Biochemist: The target is a Mu-like prophage FluMu N-terminal domain-containing protein from Alphaproteobacteria. What is the site like?

Structural biologist: It spans strands, neighbouring loops and one face of a helix. All structures and binding outcomes here are computed, with no measured affinities behind them.

Biochemist: The target sequence is MAQYHVKNGSHVAKAFKVRGGHRVVPAGKEADIVDAKELTEAQIEAFEREGVKVKAKGGKAKTGQPELDPTALRAVHHGGGRFDIVQGDEVLASGLSKADADAFSAMSEEEKAEYVKATKT

The starting 65-residue minibinder is SKDKYYAIFEKRISHLPEEKRKIAKEPFDIFLLGAVDDDDDDDDDERELMRLVNVAIDQIIALVQ

This is the structural model for those sequences.
């Protein structure tokens, strides 16, 4: 479970899955969300594109990771609960479940490269 | 799963012109990113989630009209 500070700069209320239910951040409001489902970087980026700022709290924030490396291997949401592995604009693998995408995102860069190589067979 | 929420959304926005339907989809995609966990089908909170989904759809429709 994770903790976030959410500033909802959009015009649509946002609901976040938490232990025991949902936490709502109304349009134009902000709140701390505790015991939340962990959000991926791709999901946080999607929120930010709509004007919803999501900042991880608790534990150590990574100060040495201020932005995404566009050449890094990433798992991104394709739609319908499916995920793709991409590098820049190129899709290297597709049809991953959320569990597989989460496992991939937790890997080091070296592990990610080996994973993608192994799945091409 | 998200399929039932997308079905409800598509029905709710079906009266809008195509241009507005296209605009409405992104906010709903993003709403579901936080609200629905594809890995967790045990949802004691489904009634509340359905209410929140309908509130979000109302707001999205108002936003694009």
């Amino acid at each position: 479970m994770a903790q976030y500070h959410v500033k909802n700069g959009s015009h649509v209320a946002k609901a976040f899955k938490v232990r025991g239910g949902h936490r709502v951040v109304p349009a134009g409001k902000e709140a701390d969300i505790v015991d939340a489902k962990e959000l991926t970087e791709a999901q946080i980026e999607a929120f930010e594109r709509e004007g919803v700022k999501v900042k991880a709290k608790g534990g150590k924030a990574k100060t040495g990771q201020p932005e995404l490396d566009p050449t890094a291997l990433r798992a991104v949401h394709h739609g319908g609960g499916r995920f793709d592995i991409v590098q820049g604009d190129e899709v290297l693998a597709s049809g991953l479940s959320k569990a597989d995408a989460d496992a991939f995102s937790a890997m080091s860069e070296e592990e990610k490269a080996e994973y993608v190589k192994a799945t091409k067979t | 799963s998200k399929d039932k929420y997308y079905a409800i959304f598509e029905k709710r926005i079906s009266h809008l012109p195509e241009e507005k339907r296209k605009i409405a989809k992104e906010p709903f995609d993003i709403f579901l990113l936080g609200a629905v966990d594809d890995d967790d089908d045990d949802d004691d909170d489904e009634r509340e989630l359905m209410r929140l989904v309908n509130v979000a759809i109302d707001q999205i429709i108002a936003l694009v009209q």

In the binder, F31 rests on target A15, Q59 and I60 touch target V12, and Q59 hydrogen-bonds to the backbone of target A13. True or false: F31R+Q59M+I60M changes binding very little.

Structural biologist: False; predicted binding deteriorates sharply, and no reliable pose emerges. Putting a charge against alanine and removing a hydrogen-bonding amide could both hurt. The start remains the incumbent, our best design so far.

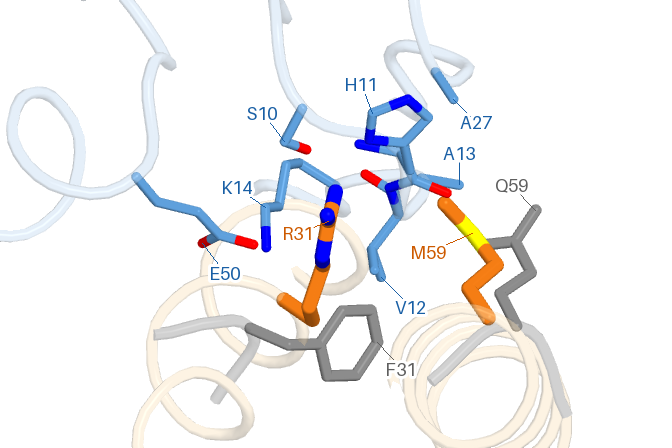
F31R and Q59M laid onto the earlier pose near target V12, A13 and K14, with old side chains gray, new ones orange and target residues blue. These views use one predicted model apiece and draw its polar contacts as dashes; the text goes by what most predictions agree on, which may be fewer bonds.

Biochemist: Binder D45 touches target G21 and hydrogen-bonds to target H22. Rate D45S+Q59E+I60F, which also revisits the pair beside target V12.

Structural biologist: Harmful, by prediction. F60 still meets target V12, but S45 and E59 only graze the target. Their lost hydrogen bonds may outweigh a new salt bridge from binder D40 to target K17.

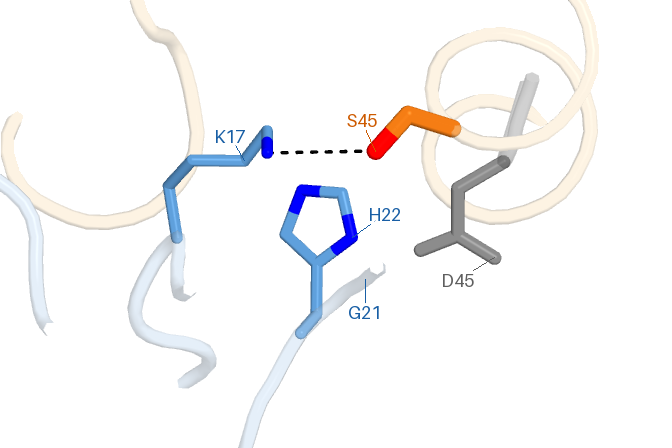
D45S with target K17, G21 and H22.

Biochemist: Binder I30 lies against target A46, F47 and E50, and G34 makes a backbone hydrogen bond with target K17. What would you anticipate from I30M+G34F+D45L?

Structural biologist: A steep predicted decline. M30 keeps the same partners, and F34 keeps the backbone bond while reaching target F16, L39, Q43 and F47. L45 loses the bond to target H22. That loss or crowding at 34 might outweigh the added contact.

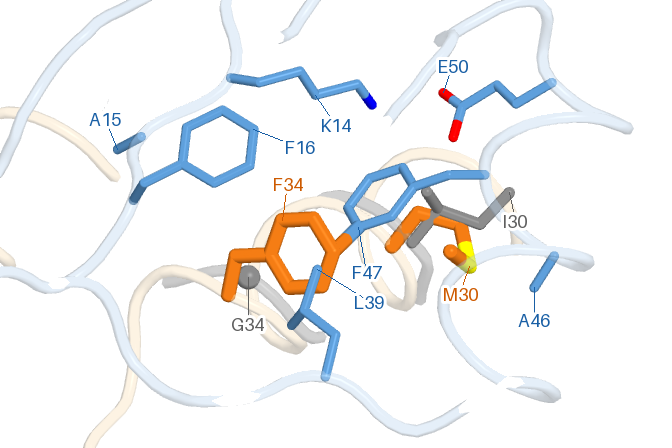
G34F and I30M with target F16, L39, A46, F47 and E50.

Biochemist: Binder P27 brushes target K14 and E50, while V36 and D42 have no lasting partners. Does P27H+V36Y+D42N outperform the incumbent?

Structural biologist: It does in the predictions, and becomes the incumbent. H27 hydrogen-bonds to target E50, Y36's backbone bonds to target K37, and N42 stays free. Binder D40 forms a salt bridge with target K17, while D45 leaves target G21 and H22. The new polar links plausibly help, though no replacement is isolated.

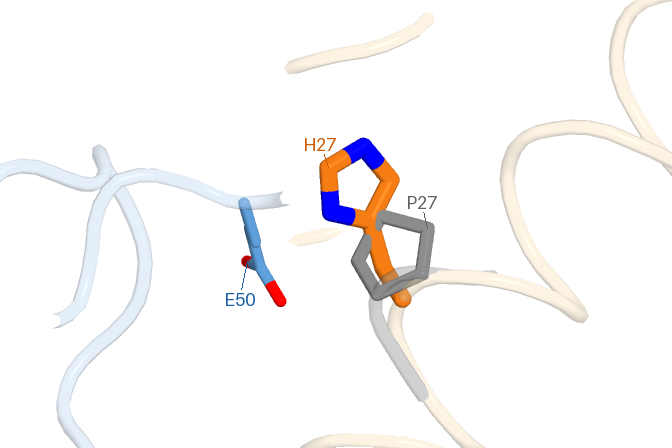
P27H with target E50.

Biochemist: Binder D37 now touches target K17 and K37, L49 touches target H22, and Q59 keeps its original partners. Does D37H+L49H+Q59R make the association less stable?

Structural biologist: Yes, it is predicted to be much less stable, with no dependable pose. Removing an acid between lysines and adding positive charge may suit this site poorly.

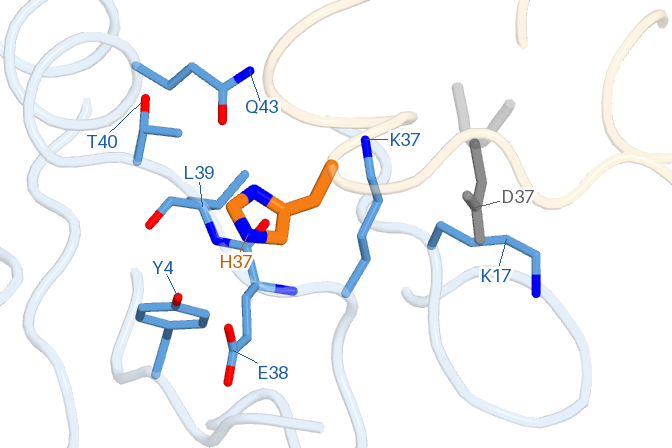
D37H laid onto the earlier pose near target K17 and K37.

Biochemist: Binder G34 and Y36 bond through their backbones to target K17 and K37, respectively, and L49 meets target H22. True or false: G34L+Y36L+L49A makes little difference.

Structural biologist: False; modelled binding is far worse, and the binder's placement is uncertain. Leucine might obstruct the close backbone approach that glycine allows, although the other replacements could contribute.

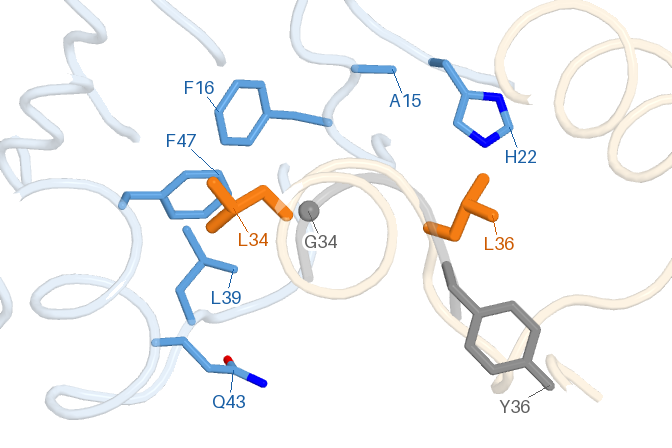
G34L and Y36L laid onto the earlier pose near target F16, L39 and F47.

Biochemist: Binder L33 sits against target Q43 and F47, next to G34 and its backbone bond. How do you rate L33F+G34N?

Structural biologist: Most likely very harmful to predicted binding. F33 trades target F47 for A42, and N34 hydrogen-bonds to target Q43 instead of K17. Binder A35 and Y36 also lose their backbone bonds to target A15 and K37, suggesting that the added bulk displaces this whole stretch.

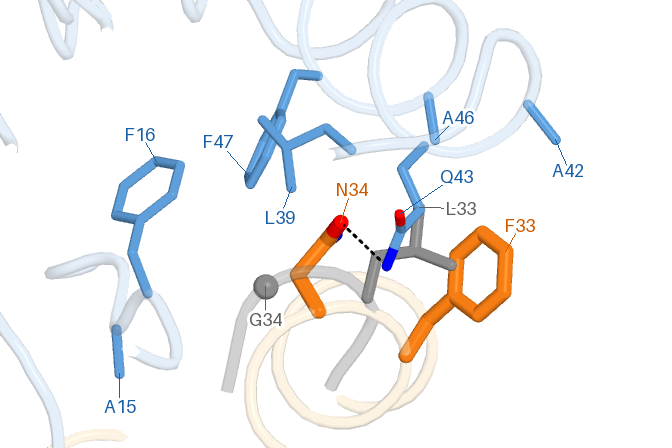
G34N and L33F with target A42, Q43 and F47.

Biochemist: What would you anticipate from L33I alone, at that same contact with target Q43 and F47?

Structural biologist: Essentially no predicted change, so the incumbent stays. I33 keeps both partners and gains a backbone bond to target K37, while binder L49 loses target H22. A similarly sized aliphatic side chain apparently serves equally well.

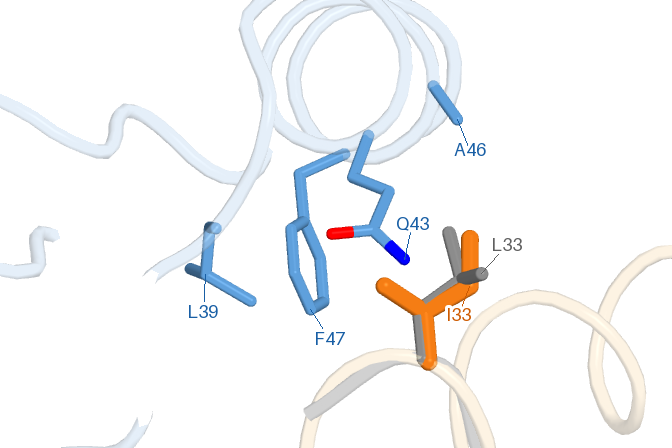
L33I with target Q43 and F47.

Biochemist: Binder E48 lies against target H22. Is it correct that E48L outperforms the incumbent?

Structural biologist: Incorrect; it is predicted to underperform. L48 still touches target H22, so the contacts don't explain the drop. Perhaps glutamate's polarity better suits a histidine neighbour.

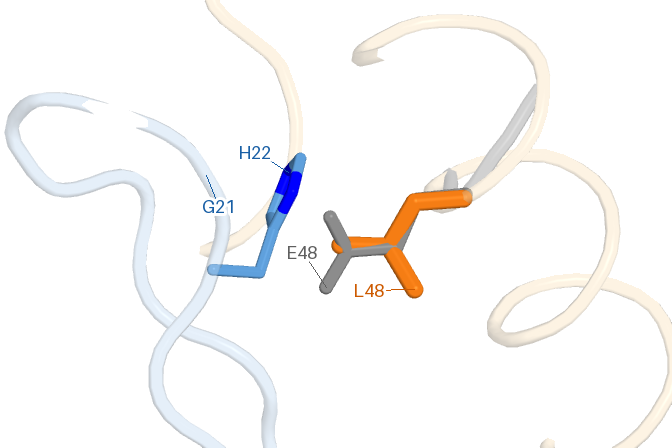
E48L with target G21 and H22.

Biochemist: Binder D45 now forms a salt bridge with target K17, L52 covers target H22 and V24, and Q59 meets target V12 and A13. Does D45E+L52Y+Q59Y destabilize the association?

Structural biologist: Yes, severely in the predictions, which settle on no trustworthy pose. The charge at 45 survives, but its longer reach or the bulky tyrosines may spoil the fit of the binder's third helix.

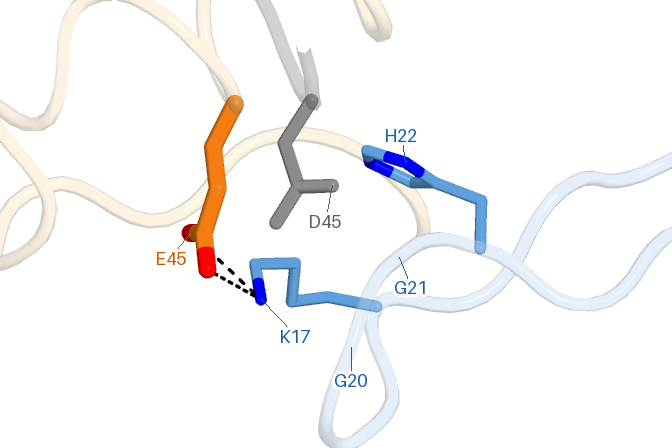
D45E with target K17, G21 and H22.

Biochemist: Binder H15 has no steady partner, and I30 touches target F47 and E50. True or false: H15F+I30T barely alters binding.

Structural biologist: False; predicted binding improves, and this becomes the incumbent. T30 keeps both contacts and hydrogen-bonds to target E50, though binder L49 loses target H22. Threonine's methyl and hydroxyl seem suited to a spot between a ring and an acid. F15 makes no lasting contact but could help indirectly.

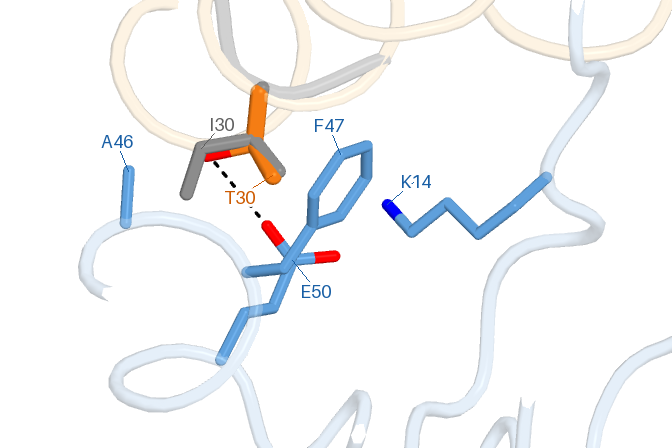
I30T with target F47 and E50.

Biochemist: Binder E48 now hydrogen-bonds to target H22, including its backbone. F31 still rests on target A15, and G34 bonds to target K17. Rate F31Y+G34E+E48Y.

Structural biologist: Strongly harmful, according to the predictions. Y31 shifts to target K14, and Y48 touches target H22 without hydrogen bonds. E34 keeps its backbone bond but puts a charge among target F16, L39 and F47, which is probably costly. Nearby backbone bonds to target K37 also disappear.

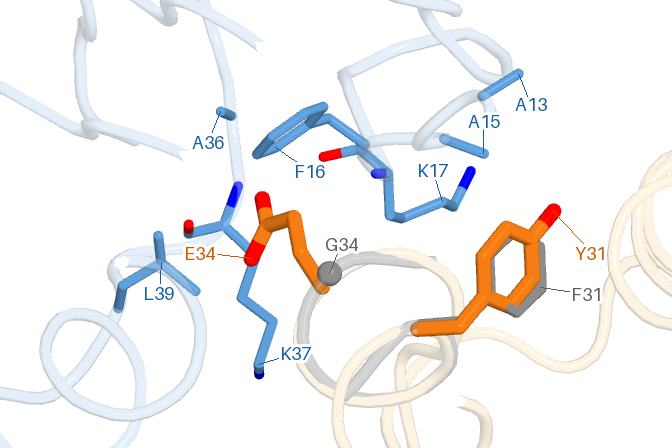
G34E and F31Y near target A15, F16 and L39, with the old binder laid onto the new pose.

Biochemist: Binder D43 originally formed a salt bridge with target K17 but has no steady partner in the incumbent. What would you anticipate from D43P?

Structural biologist: A predicted improvement, and we carry it forward. P43 has no steady partner either, so contacts offer no explanation. Proline may steady the start of the third helix, or removing an acid may ease repulsion in this very acidic stretch.

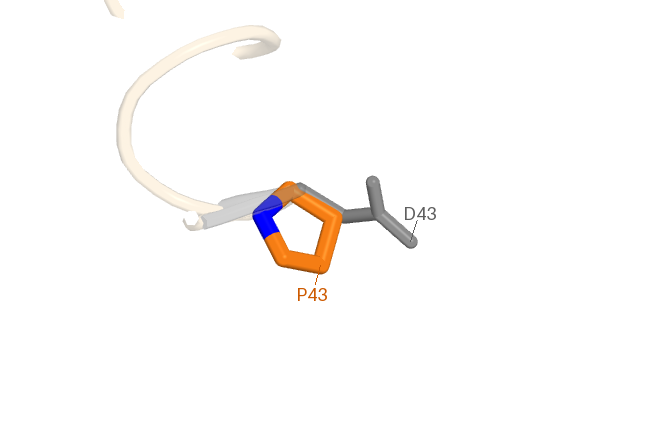
D43P, with no target residue close enough to be drawn.

Biochemist: Binder H27 hydrogen-bonds to target E50, L49 skims target H22, and Q59 meets target V12 and A13. Does H27D+L49I+Q59L outperform the incumbent?

Structural biologist: No, it falls far short in the predictions. D27 puts like charges together at target E50 and contacts target G79 and G80, while binder T30 loses its bond to that glutamate. I49 touches target H22, but L59 loses the bond to target A13. Repulsion plausibly shifts the binder.

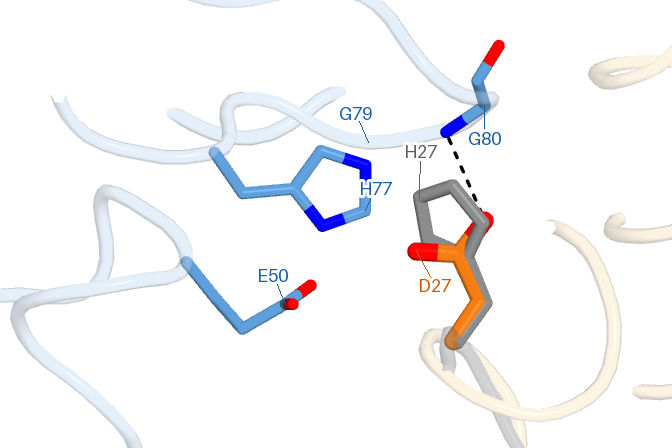
H27D near target E50, G79 and G80, with the old binder laid onto the new pose.

Biochemist: Binder F31 touches target A15, E48 bonds to target H22, and L63 touches target H11. Does F31I+E48D+L63E make the association less stable?

Structural biologist: Yes, much less stable, as modelled. I31 only brushes the target, D48 keeps a bond to target H22 but not to its backbone, and E63 meets target H11 and V12. Binder L52 and Q59 lose their valine contacts. Shorter side chains at 31 and 48 may seat the binder less well.

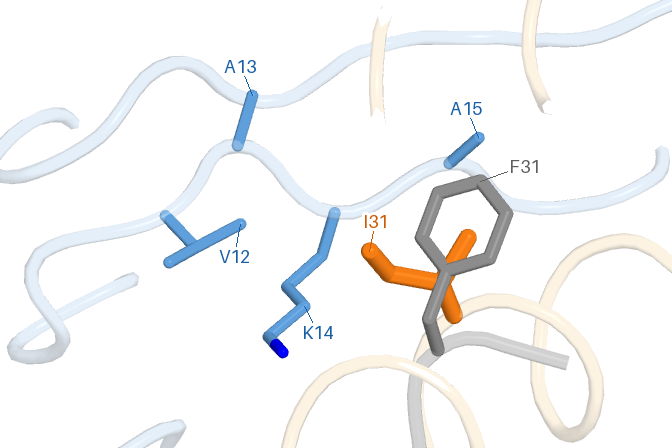
F31I with target V12, A13, K14 and A15.

Biochemist: Binder D37 touches target K17 and K37, D45 pairs with target K17, and L52 covers target H22 and V24. True or false: D37E+D45N+L52Q changes binding very little.

Structural biologist: False; computed binding deteriorates greatly. E37 loses steady contact, N45 swaps the salt bridge for a bond to the backbone of target G20, and Q52 retains only target V24. A weaker hold on the lysines is a plausible cause.

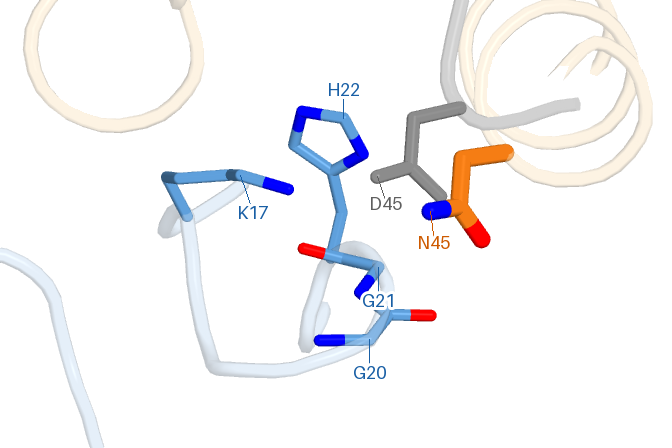
D45N with target K17, G20 and G21.

Biochemist: Binder I8, K11 and E19 have no lasting contact with the target. Rate I8A+K11R+E19R.

Structural biologist: Beneficial, by prediction, so it becomes the incumbent. None of the new side chains engages the target steadily, although binder L49 regains target H22. The effect may be indirect, through the binder's fold or overall charge.

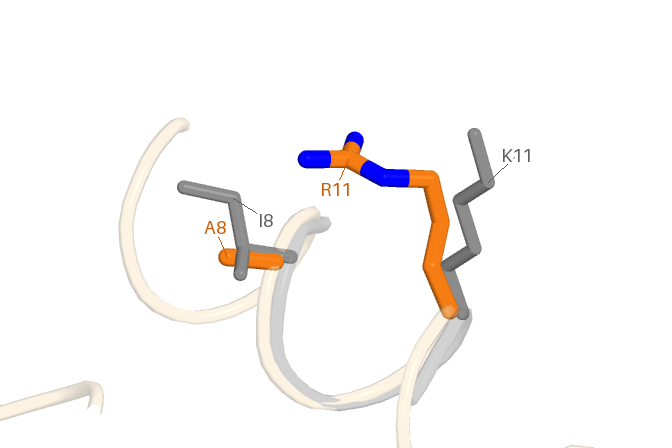
I8A and K11R, with no target residue close enough to be drawn.

Biochemist: Which design is best overall?

Structural biologist: That last variant, carrying I8A+K11R+H15F+E19R+P27H+I30T+V36Y+D42N+D43P. It is predicted to bind far better than the start, with a confidently modelled interface.

Its sequence is SKDKYYAAFERRISFLPERKRKIAKEHFDTFLLGAYDDDDDNPDDERELMRLVNVAIDQIIALVQ

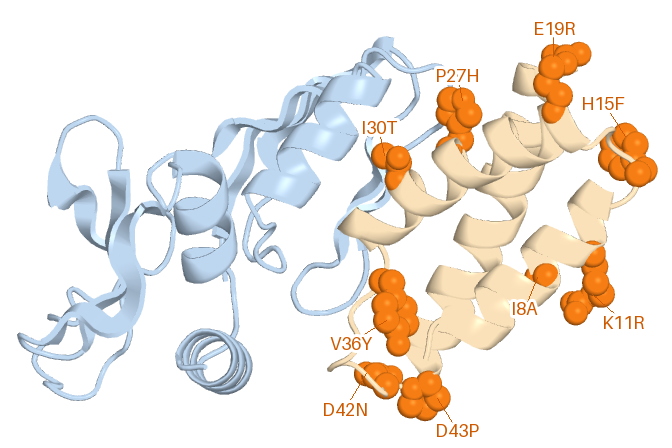
The final complex, with the target pale blue, the binder pale orange and side chains that differ from the start as orange spheres.

Biochemist: So what does this target want from a binder?

Structural biologist: The predictions favor a close backbone fit, with binder G34, A35 and Y36 bonding to target K17, A15 and K37, respectively. Beside them, they favor phenylalanine at binder 31 against target A15, and leucine or isoleucine at 33 against target Q43 and F47. Hydrogen-bonding side chains, H27 and T30, suit target E50.

They also favor aspartates at binder 37, 40 and 45 around target K17, and glutamate at 48 beside target H22. Further along, binder L52 covers target H22 and V24, Q59 bonds to the backbone of target A13, and I60 and L63 meet target V12 and H11. Positions outside the interface, such as proline at 43, can matter too.

The predictions argue against an acid facing target E50, leucine at binder 48, and giving up G34, D45 or Q59. Every variant replacing any of those three fares worse, though always with other replacements present, so their individual importance remains an inference.